The target is a DUF1795 domain-containing protein from Micrococcales.

Target sequence: MTDARTDSRRVPTTRLTTVSAHGGSVSFDVPADWETIVLSEDAGVVAALEPDRGGLFRTNFVLTAGPVDGPLGDWQRQFVHHDEEVADHLLLDHEELGVGGHAGSRRLTTHWTPARESVTTESWSTVVCSTGVTLTANVGTLRLTELSPLIDAVASSLVVREAGCVQDDVPGHSPA

Starting nanobody, numbered sequentially rather than by an antibody scheme: EVQLVESGGGLVQAGGSLRLSCVASGIPLSPLLLAWYRQPPGNERDWVATIIPVNILRADSVKGRFTVSRDNAKNTLYLQMNSLEPEDTATYYCWDVPNKIWGQGTLVTVSS

Predicted complex (target, then binder):
């Protein structure tokens, strides 16, 4: 007879569902019971929010995709990654790594909300076929250990498709 | 009562600037997601810009011309609009996304 306390699972696995953005060219997975909000279909801005927690900070993911005339650095300069209007914003880490199957970068920051909650923000950015894509996770810093596996799962689920973009083909020219 | 009230709209010449305000009462503005939308006459409501904790996201059509800021002490969200064009004519709305609260809108008319 198994004792319920001997079950090695810490937390029941949450079912994930796919959220699509930017005409279907970008997707990521979030828990099925989270609220998905399409801020702009055309601009590829989508948010997914943890269910209400009685007024406590709700973990969230925000995806944005949009045109960029240039490489990843140009896309990143379009974002305000630190804003002097955000109290106590601090950059903790910046690294280059694979994002959505492409070369990209990751940023990790922390700041305080007006309610004096510490929030950690992690973002992953890439540029594919003149489209910039950034996925941003916002989590209460005290919940990082609890939610890190979910954040990793969501970030790993990011797919950025090349469908709808073409190589620079000139008639009679074939790149080597 | 909880509400968002936009102000600062009006008539402006092309090339001009306006600063819209969205003041929340009855509740603090969400620390997560705040957005501006606009509805041109006879058209659907379009996304203009979003502020999240460390980023400002803007529609391509307003990039370089509009920006968003917030003043937590005044419980206010701002939209700074520069280099206005007649195509920017619309009713502008703020949205506190997680709290699901829209403002009533403020009309911006940009003349040639």
């Amino acid at each position: 007879m198994t004792d319920a306390r001997t079950d090695s699972r810490r937390v029941p696995t949450t079912r994930l569902t796919t959220v699509s953005a930017h005409g279907g060219s970008v997707s990521f997975d979030v828990p099925a019971d989270w609220e998905t909000i399409v801020l702009s279909e055309d601009a590829g801005v989508v948010a997914a929010l943890e269910p209400d927690r009685g007024g406590l900070f709700r973990t969230n993911f925000v995806l944005t995709a949009g045109p960029v005339d240039g490489p990843l650095g140009d896309w990143q300069r379009q974002f305000v990654h630190h804003d002097e209007e955000v109290a106590d914003h601090l950059l903790l880490d910046h690294e280059e790594l694979g994002v959505g199957g492409h070369a990209g970068s990751r940023r990790l920051t922390t700041h305080w909300t007006p309610a004096r909650e510490s929030v950690t923000t992690e973002s992953w950015s890439t540029v594919v076929c003149s489209t910039g894509v950034t996925l941003t996770a916002n989590v209460g810093t005290l919940r990082l250990t609890e939610l890190s596996p979910l954040i990793d799962a969501v970030a790993s689920s990011l797919v950025v498709r090349e469908a709808g973009c073409v190589q620079d083909d000139v008639p009679g020219h074939s790149p080597a | 009562e909880v509400q968002l009230v936009e102000s600062g709209g009006g008539l402006v010449q092309a090339g001009g600037s306006l600063r819209l305000s969205c003041v929340a009462s009855g509740i603090p503005l969400s620390p997560l997601l705040l957005a501006w939308y606009r509805q041109p006459p006879g058209n659907e409501r379009d996304w203009v810009a979003t502020i999240i904790p460390v980023n400002i996201l803007r529609a391509d059509s307003v990039k370089g011309r509009f920006t968003v800021s917030r003043d937590n002490a005044k419980n206010t969200l701002y939209l700074q609009m520069n280099s206005l064009e007649p195509e920017d004519t619309a009713t502008y709305y703020c949205w506190d996304v997680p709290n699901k609260i829209w403002g009533q809108g403020t009309l911006v008319t940009v003349s040639s």

Nothing here is measured: all structures and effects on binding are a model's predictions.

## Design 1

Could changing the binder's leucine 33 to glutamine cost it some grip on the target? Yes, the predicted grip loosens greatly. Leu33, in CDR1, rests against target Val62, whereas with glutamine the binder cannot be placed reliably. A polar amide probably suits this hydrophobic spot poorly.

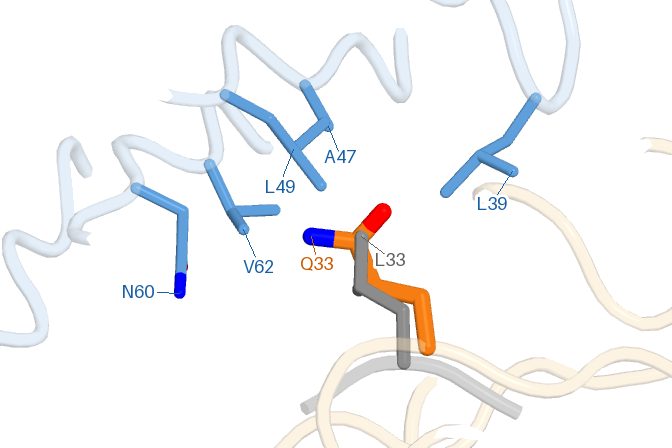
Leucine 33 (gray) to glutamine (orange), with target residues including Leu49 and Val62 in blue. Here and below, any dashes link polar atoms that lie close in one sampled model; the discussion ignores those that don't recur across predictions.

## Design 2

Does proline 53 to valine favour or disfavour binding? Neither, in the model, so proline stays. In CDR2, valine keeps proline's contacts with target His111 and Asn138 and adds Phe57. Other contacts come and go, and the changes may cancel.

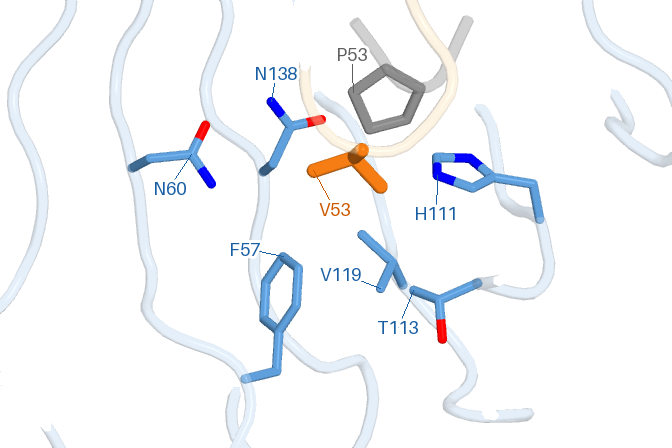
Proline 53 to valine, near target Phe57, His111 and Asn138.

## Design 3

How is the thermodynamic favourability of binding affected by valine 97 to isoleucine? It is predicted to go down. Either CDR3 side chain meets target Ile37 and Leu39, but binder Trp95 loses target Leu39 and binder Ile52 loses target Thr136. The extra carbon may crowd a snug site.

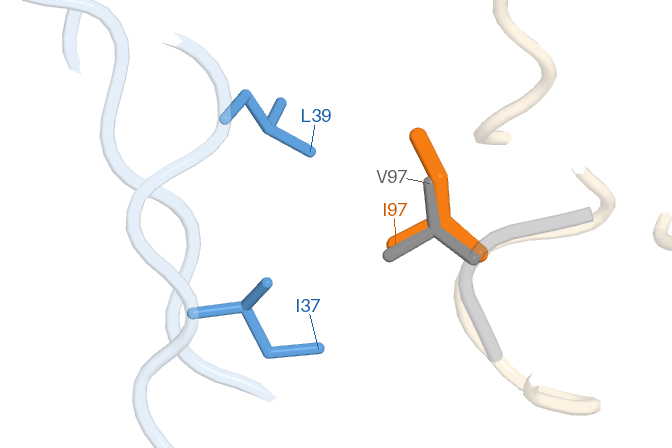
Valine 97 to isoleucine, beside target Ile37 and Leu39.

## Design 4

Could valine 97 to glutamate weaken the binder's hold? Yes, the computed hold is far weaker. Valine lies against target Ile37 and Leu39, while glutamate yields no trustworthy bound arrangement. Burying a charge against these hydrocarbon side chains is probably costly.

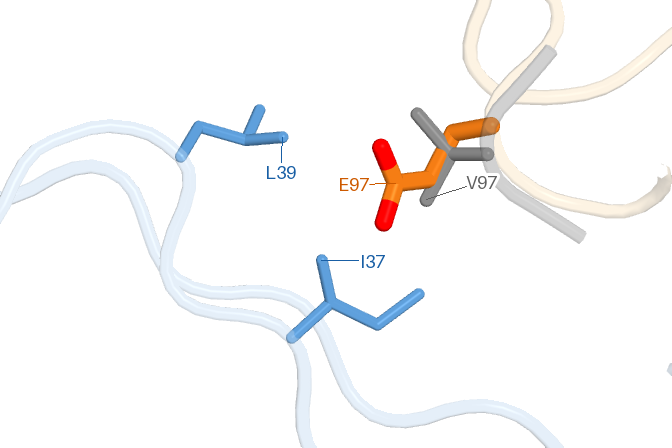
Valine 97 to glutamate, beside target Ile37 and Leu39.

## Design 5

Is binding favoured or disfavoured by valine 54 to isoleucine? Predicted binding is about the same, and the replacement is not kept. This CDR2 residue retains target His89 and Thr121 and adds Asp83 and His111. Touching more residues need not improve a design.

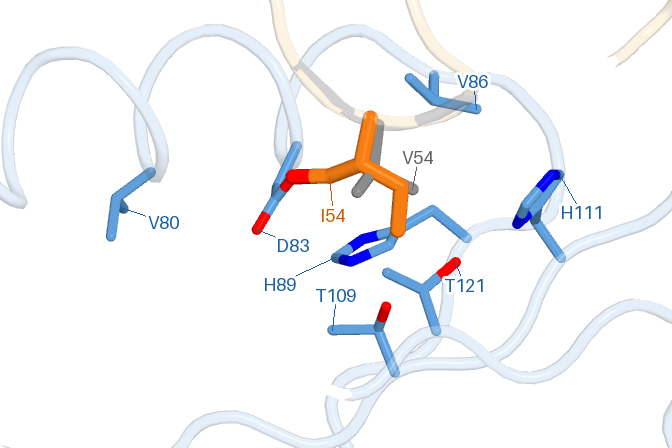
Valine 54 to isoleucine, near target Asp83, His89, His111 and Thr121.

## Design 6

How does asparagine 55 to isoleucine affect the favourability of binding? It is essentially unaffected in the model, so asparagine stays. Both CDR2 side chains meet target Phe79, and isoleucine also reaches Thr136. Added hydrophobic surface seems to buy little here.

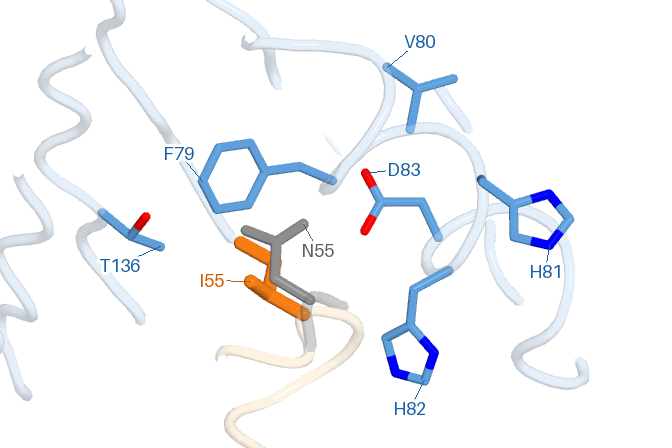
Asparagine 55 to isoleucine, near target Phe79 and Thr136.

## Design 7

Could isoleucine 52 to tyrosine cost the binder some grip? No, the predicted grip tightens, and this becomes the running best. In CDR2, tyrosine meets target Val62 and Thr136, just as isoleucine does. Its broad ring may cover them better, outweighing the contacts that binder Pro31 and Pro53 lose with target Thr113 and Asn138, respectively.

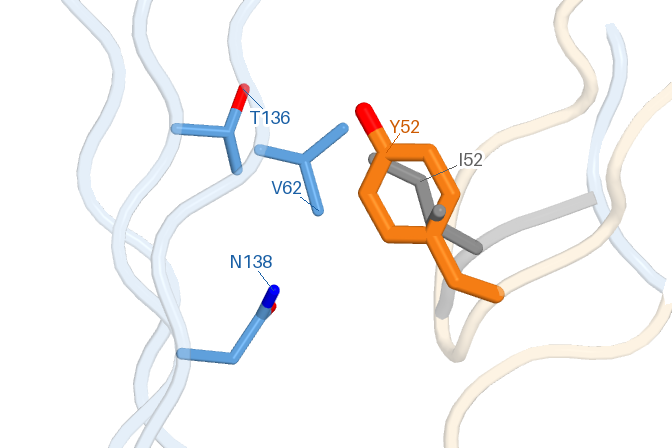
Isoleucine 52 to tyrosine, near target Val62, Thr136 and Asn138.

## Design 8

With Tyr52 in place, does valine 54 to threonine favour or disfavour binding? It is predicted to disfavour binding. In the running best, valine touches target His111 and Thr121; threonine keeps both and adds His89. The shapes are similar, so the penalty may come from partly burying a hydroxyl in place of a methyl.

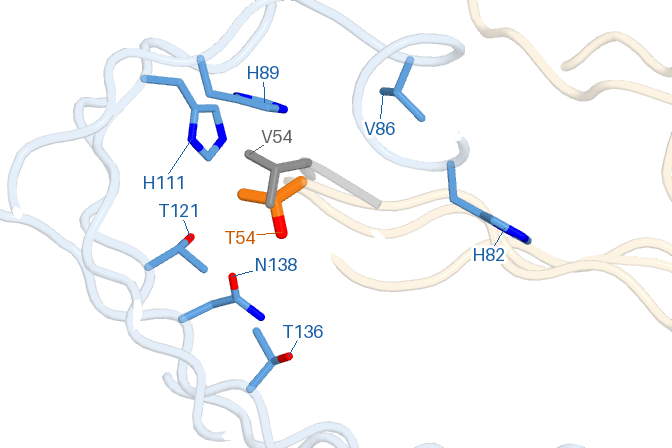
Valine 54 to threonine, near target His89, His111 and Thr121.

## Design 9

What does tyrosine 52 to glycine do to the favourability of binding? The computed favourability falls. Packing against target Val62 and Thr136 disappears, and the binder's framework loses contacts with target Leu39, Pro67 and Gln78. This suggests that a substantial side chain here helps seat the whole binder.

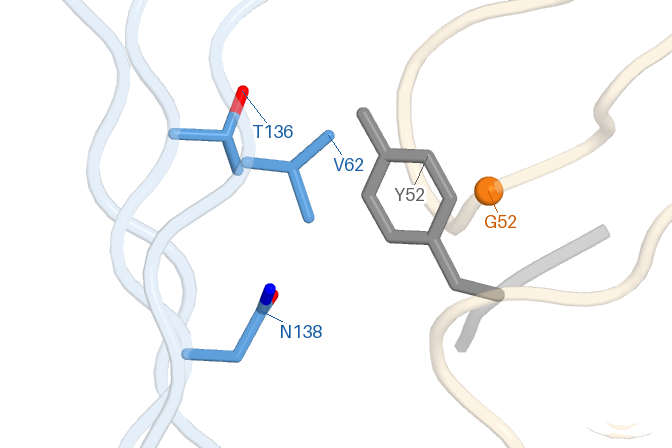
Tyrosine 52 to glycine, near target Val62, Thr136 and Asn138.

## Design 10

Could leucine 57 to arginine loosen the binder's grip? Yes, the modelled grip loosens. Arginine keeps this CDR2 position's contacts with target Thr64 and Phe79 and adds Trp75. Its charge and flexibility probably cost more than the extra reach repays.

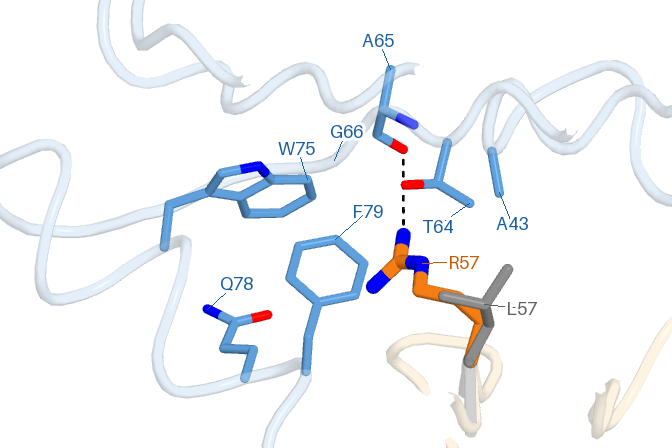
Leucine 57 to arginine, near target Thr64, Trp75 and Phe79.

## Design 11

Does valine 54 to proline help or hinder binding? It helps predicted binding, and Pro54 joins Tyr52 in the running best. Proline keeps target Thr121, trades His111 for His81 and His89, and forms a backbone hydrogen bond to His81. Its ring may hold the loop in a shape suited to that bond, offsetting binder Trp47's lost contact with target Leu39.

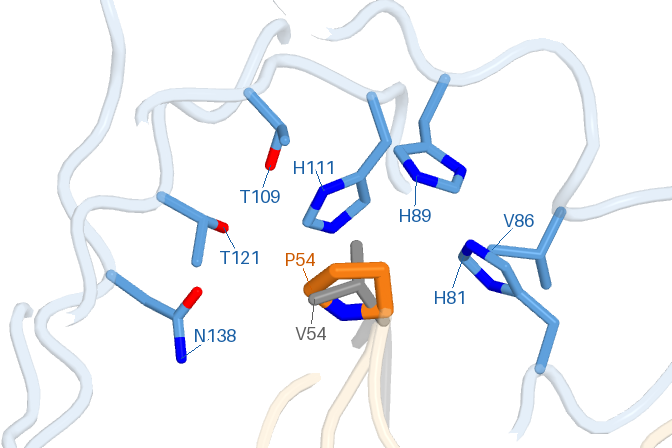
Valine 54 to proline, near target His81, His89 and Thr121.

## Design 12

How is the favourability of binding affected by proline 53 to glycine? It is expected to drop. Proline sits against target His111, whereas glycine only grazes Val86, His111 and Asn138. Lost packing and a floppier loop are plausible causes, consistent with valine being tolerated earlier.

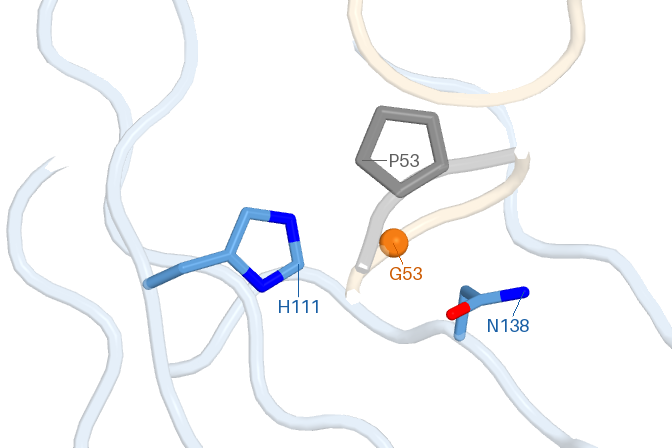
Proline 53 to glycine, near target His111 and Asn138.

## Design 13

Could proline 28 to tyrosine cost the binder some of its hold? Yes, the predicted hold weakens. Neither residue makes lasting contact with the target from this CDR1 position, so the contacts do not explain the result.

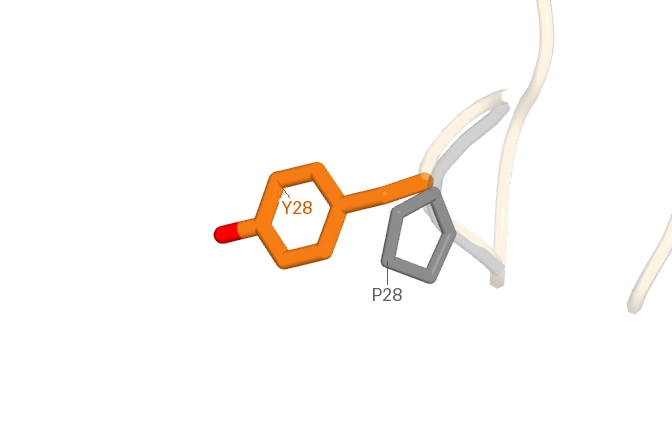
Proline 28 to tyrosine, with no target residue close enough to draw.

## Design 14

Does asparagine 55 to valine favour or disfavour binding? It disfavours binding in the model. Asparagine leans on target Phe79, which valine merely brushes. Valine may lack the reach of the tolerated isoleucine, although that replacement predates Tyr52 and Pro54.

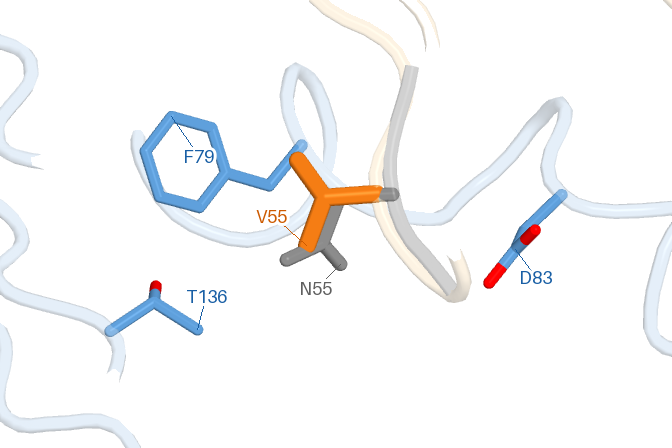
Asparagine 55 to valine, near target Phe79, Asp83 and Thr136.

## Design 15

How does the favourability of binding respond to proline 54 to leucine? It is predicted to decline. Leucine keeps target Thr121 and gains Asp83, but gives up His89 and His81, hydrogen bond included. Binder Trp47 regains target Leu39, while binder Lys63 loses its hydrogen bond to target Gln78. Bulk appears to be no substitute for proline's backbone geometry.

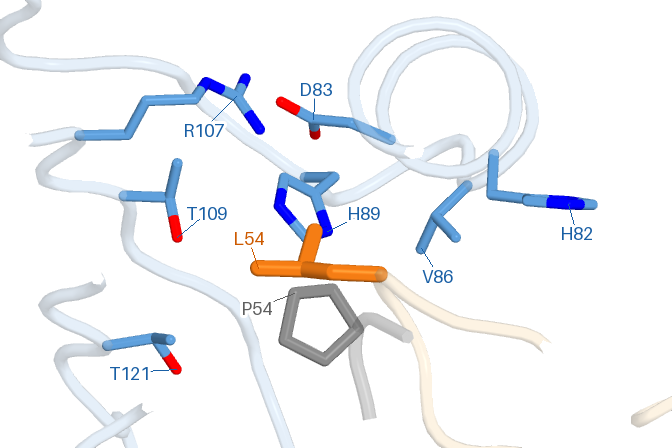
Proline 54 to leucine, near target Asp83, His89 and Thr121.

## Design 16

Could valine 97 to phenylalanine reduce the binder's grip? Yes, the computed grip loosens greatly. The ring still meets target Ile37 and Leu39, but binder Leu32 parts from target Phe57 and Arg58. An oversized side chain may wedge the surfaces apart.

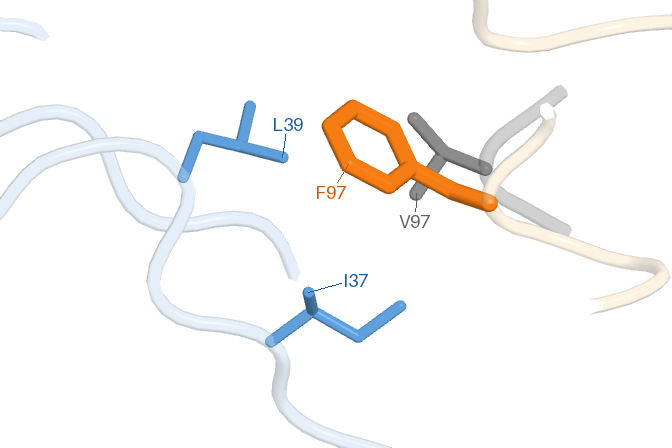
Valine 97 to phenylalanine, beside target Ile37 and Leu39.

## Design 17

Is binding helped or hindered by isoleucine 56 to valine? Neither, by prediction, so isoleucine stays. This CDR2 residue exchanges packing against target His82 for glancing contacts with Gln78 and His81, which suggests that the packing is dispensable.

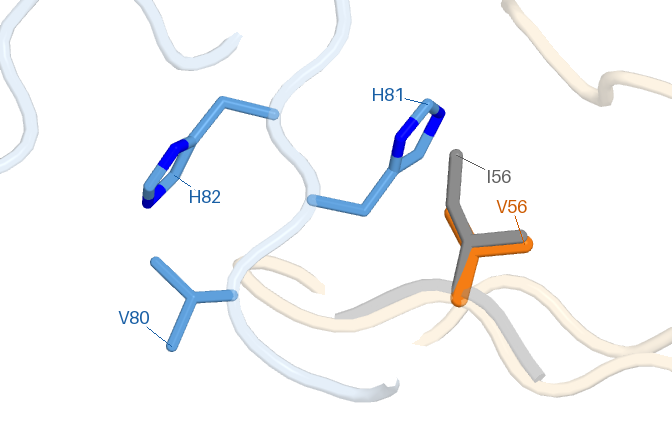
Isoleucine 56 to valine, near target Val80, His81 and His82.

## Design 18

How is the thermodynamic favourability of binding affected by isoleucine 51 to valine? It is about the same in the model, and the running best stands. In CDR2, isoleucine has no persistent target contact and valine only skims target Asp83, so little seems to be at stake.

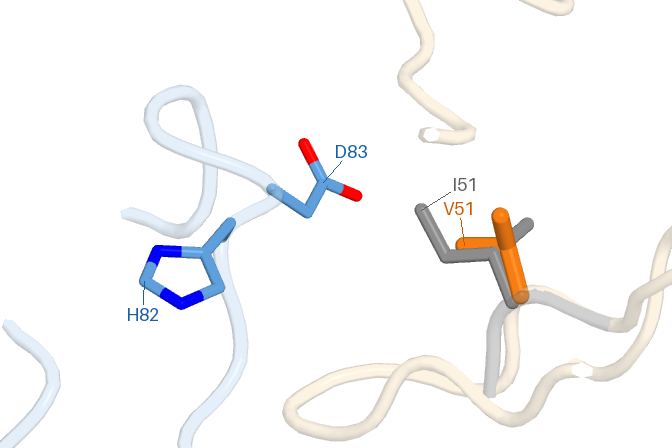
Isoleucine 51 to valine, near target His82 and Asp83.

## What the predictions favour

The overall best is design 11, which carries isoleucine 52 to tyrosine and valine 54 to proline. It has a confidently modelled interface and is predicted to bind far better than the starting nanobody.

Final sequence: EVQLVESGGGLVQAGGSLRLSCVASGIPLSPLLLAWYRQPPGNERDWVATIYPPNILRADSVKGRFTVSRDNAKNTLYLQMNSLEPEDTATYYCWDVPNKIWGQGTLVTVSS

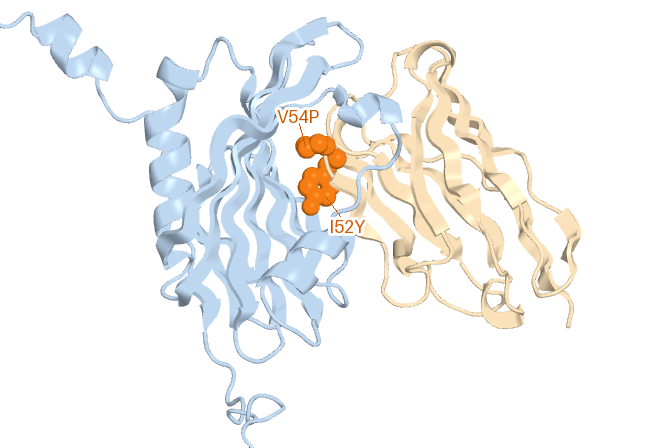
The final complex, with the target pale blue, the binder pale orange and its changed side chains, Tyr52 and Pro54, as orange spheres.

In the binder's CDR2, the predictions favour tyrosine at 52 against target Val62 and Thr136, and proline at 54 with its backbone bonded to target His81. Position 53 accepts proline or valine, and 55 seems to need enough reach to meet target Phe79. Leucine is preferred to glutamine at 33 and to arginine at 57. Position 97 does best with small, nonpolar valine against target Ile37 and Leu39.

Positions left unvaried also contribute to the modelled interface. Binder Leu32 meets target Phe57 and Arg58, binder Trp47 covers target Ser40, Ala43 and Val45, binder Tyr37 and Lys63 supply hydrogen bonds, and binder Lys100 forms a salt bridge with target Glu35.

The predictions argue most strongly against giving the binder glutamine at 33, or glutamate or phenylalanine at 97. They also disfavour glycine at 52 or 53, threonine at 54 and tyrosine at 28. Overall, they reward side chains of the right size and polarity over those that simply touch more of the target.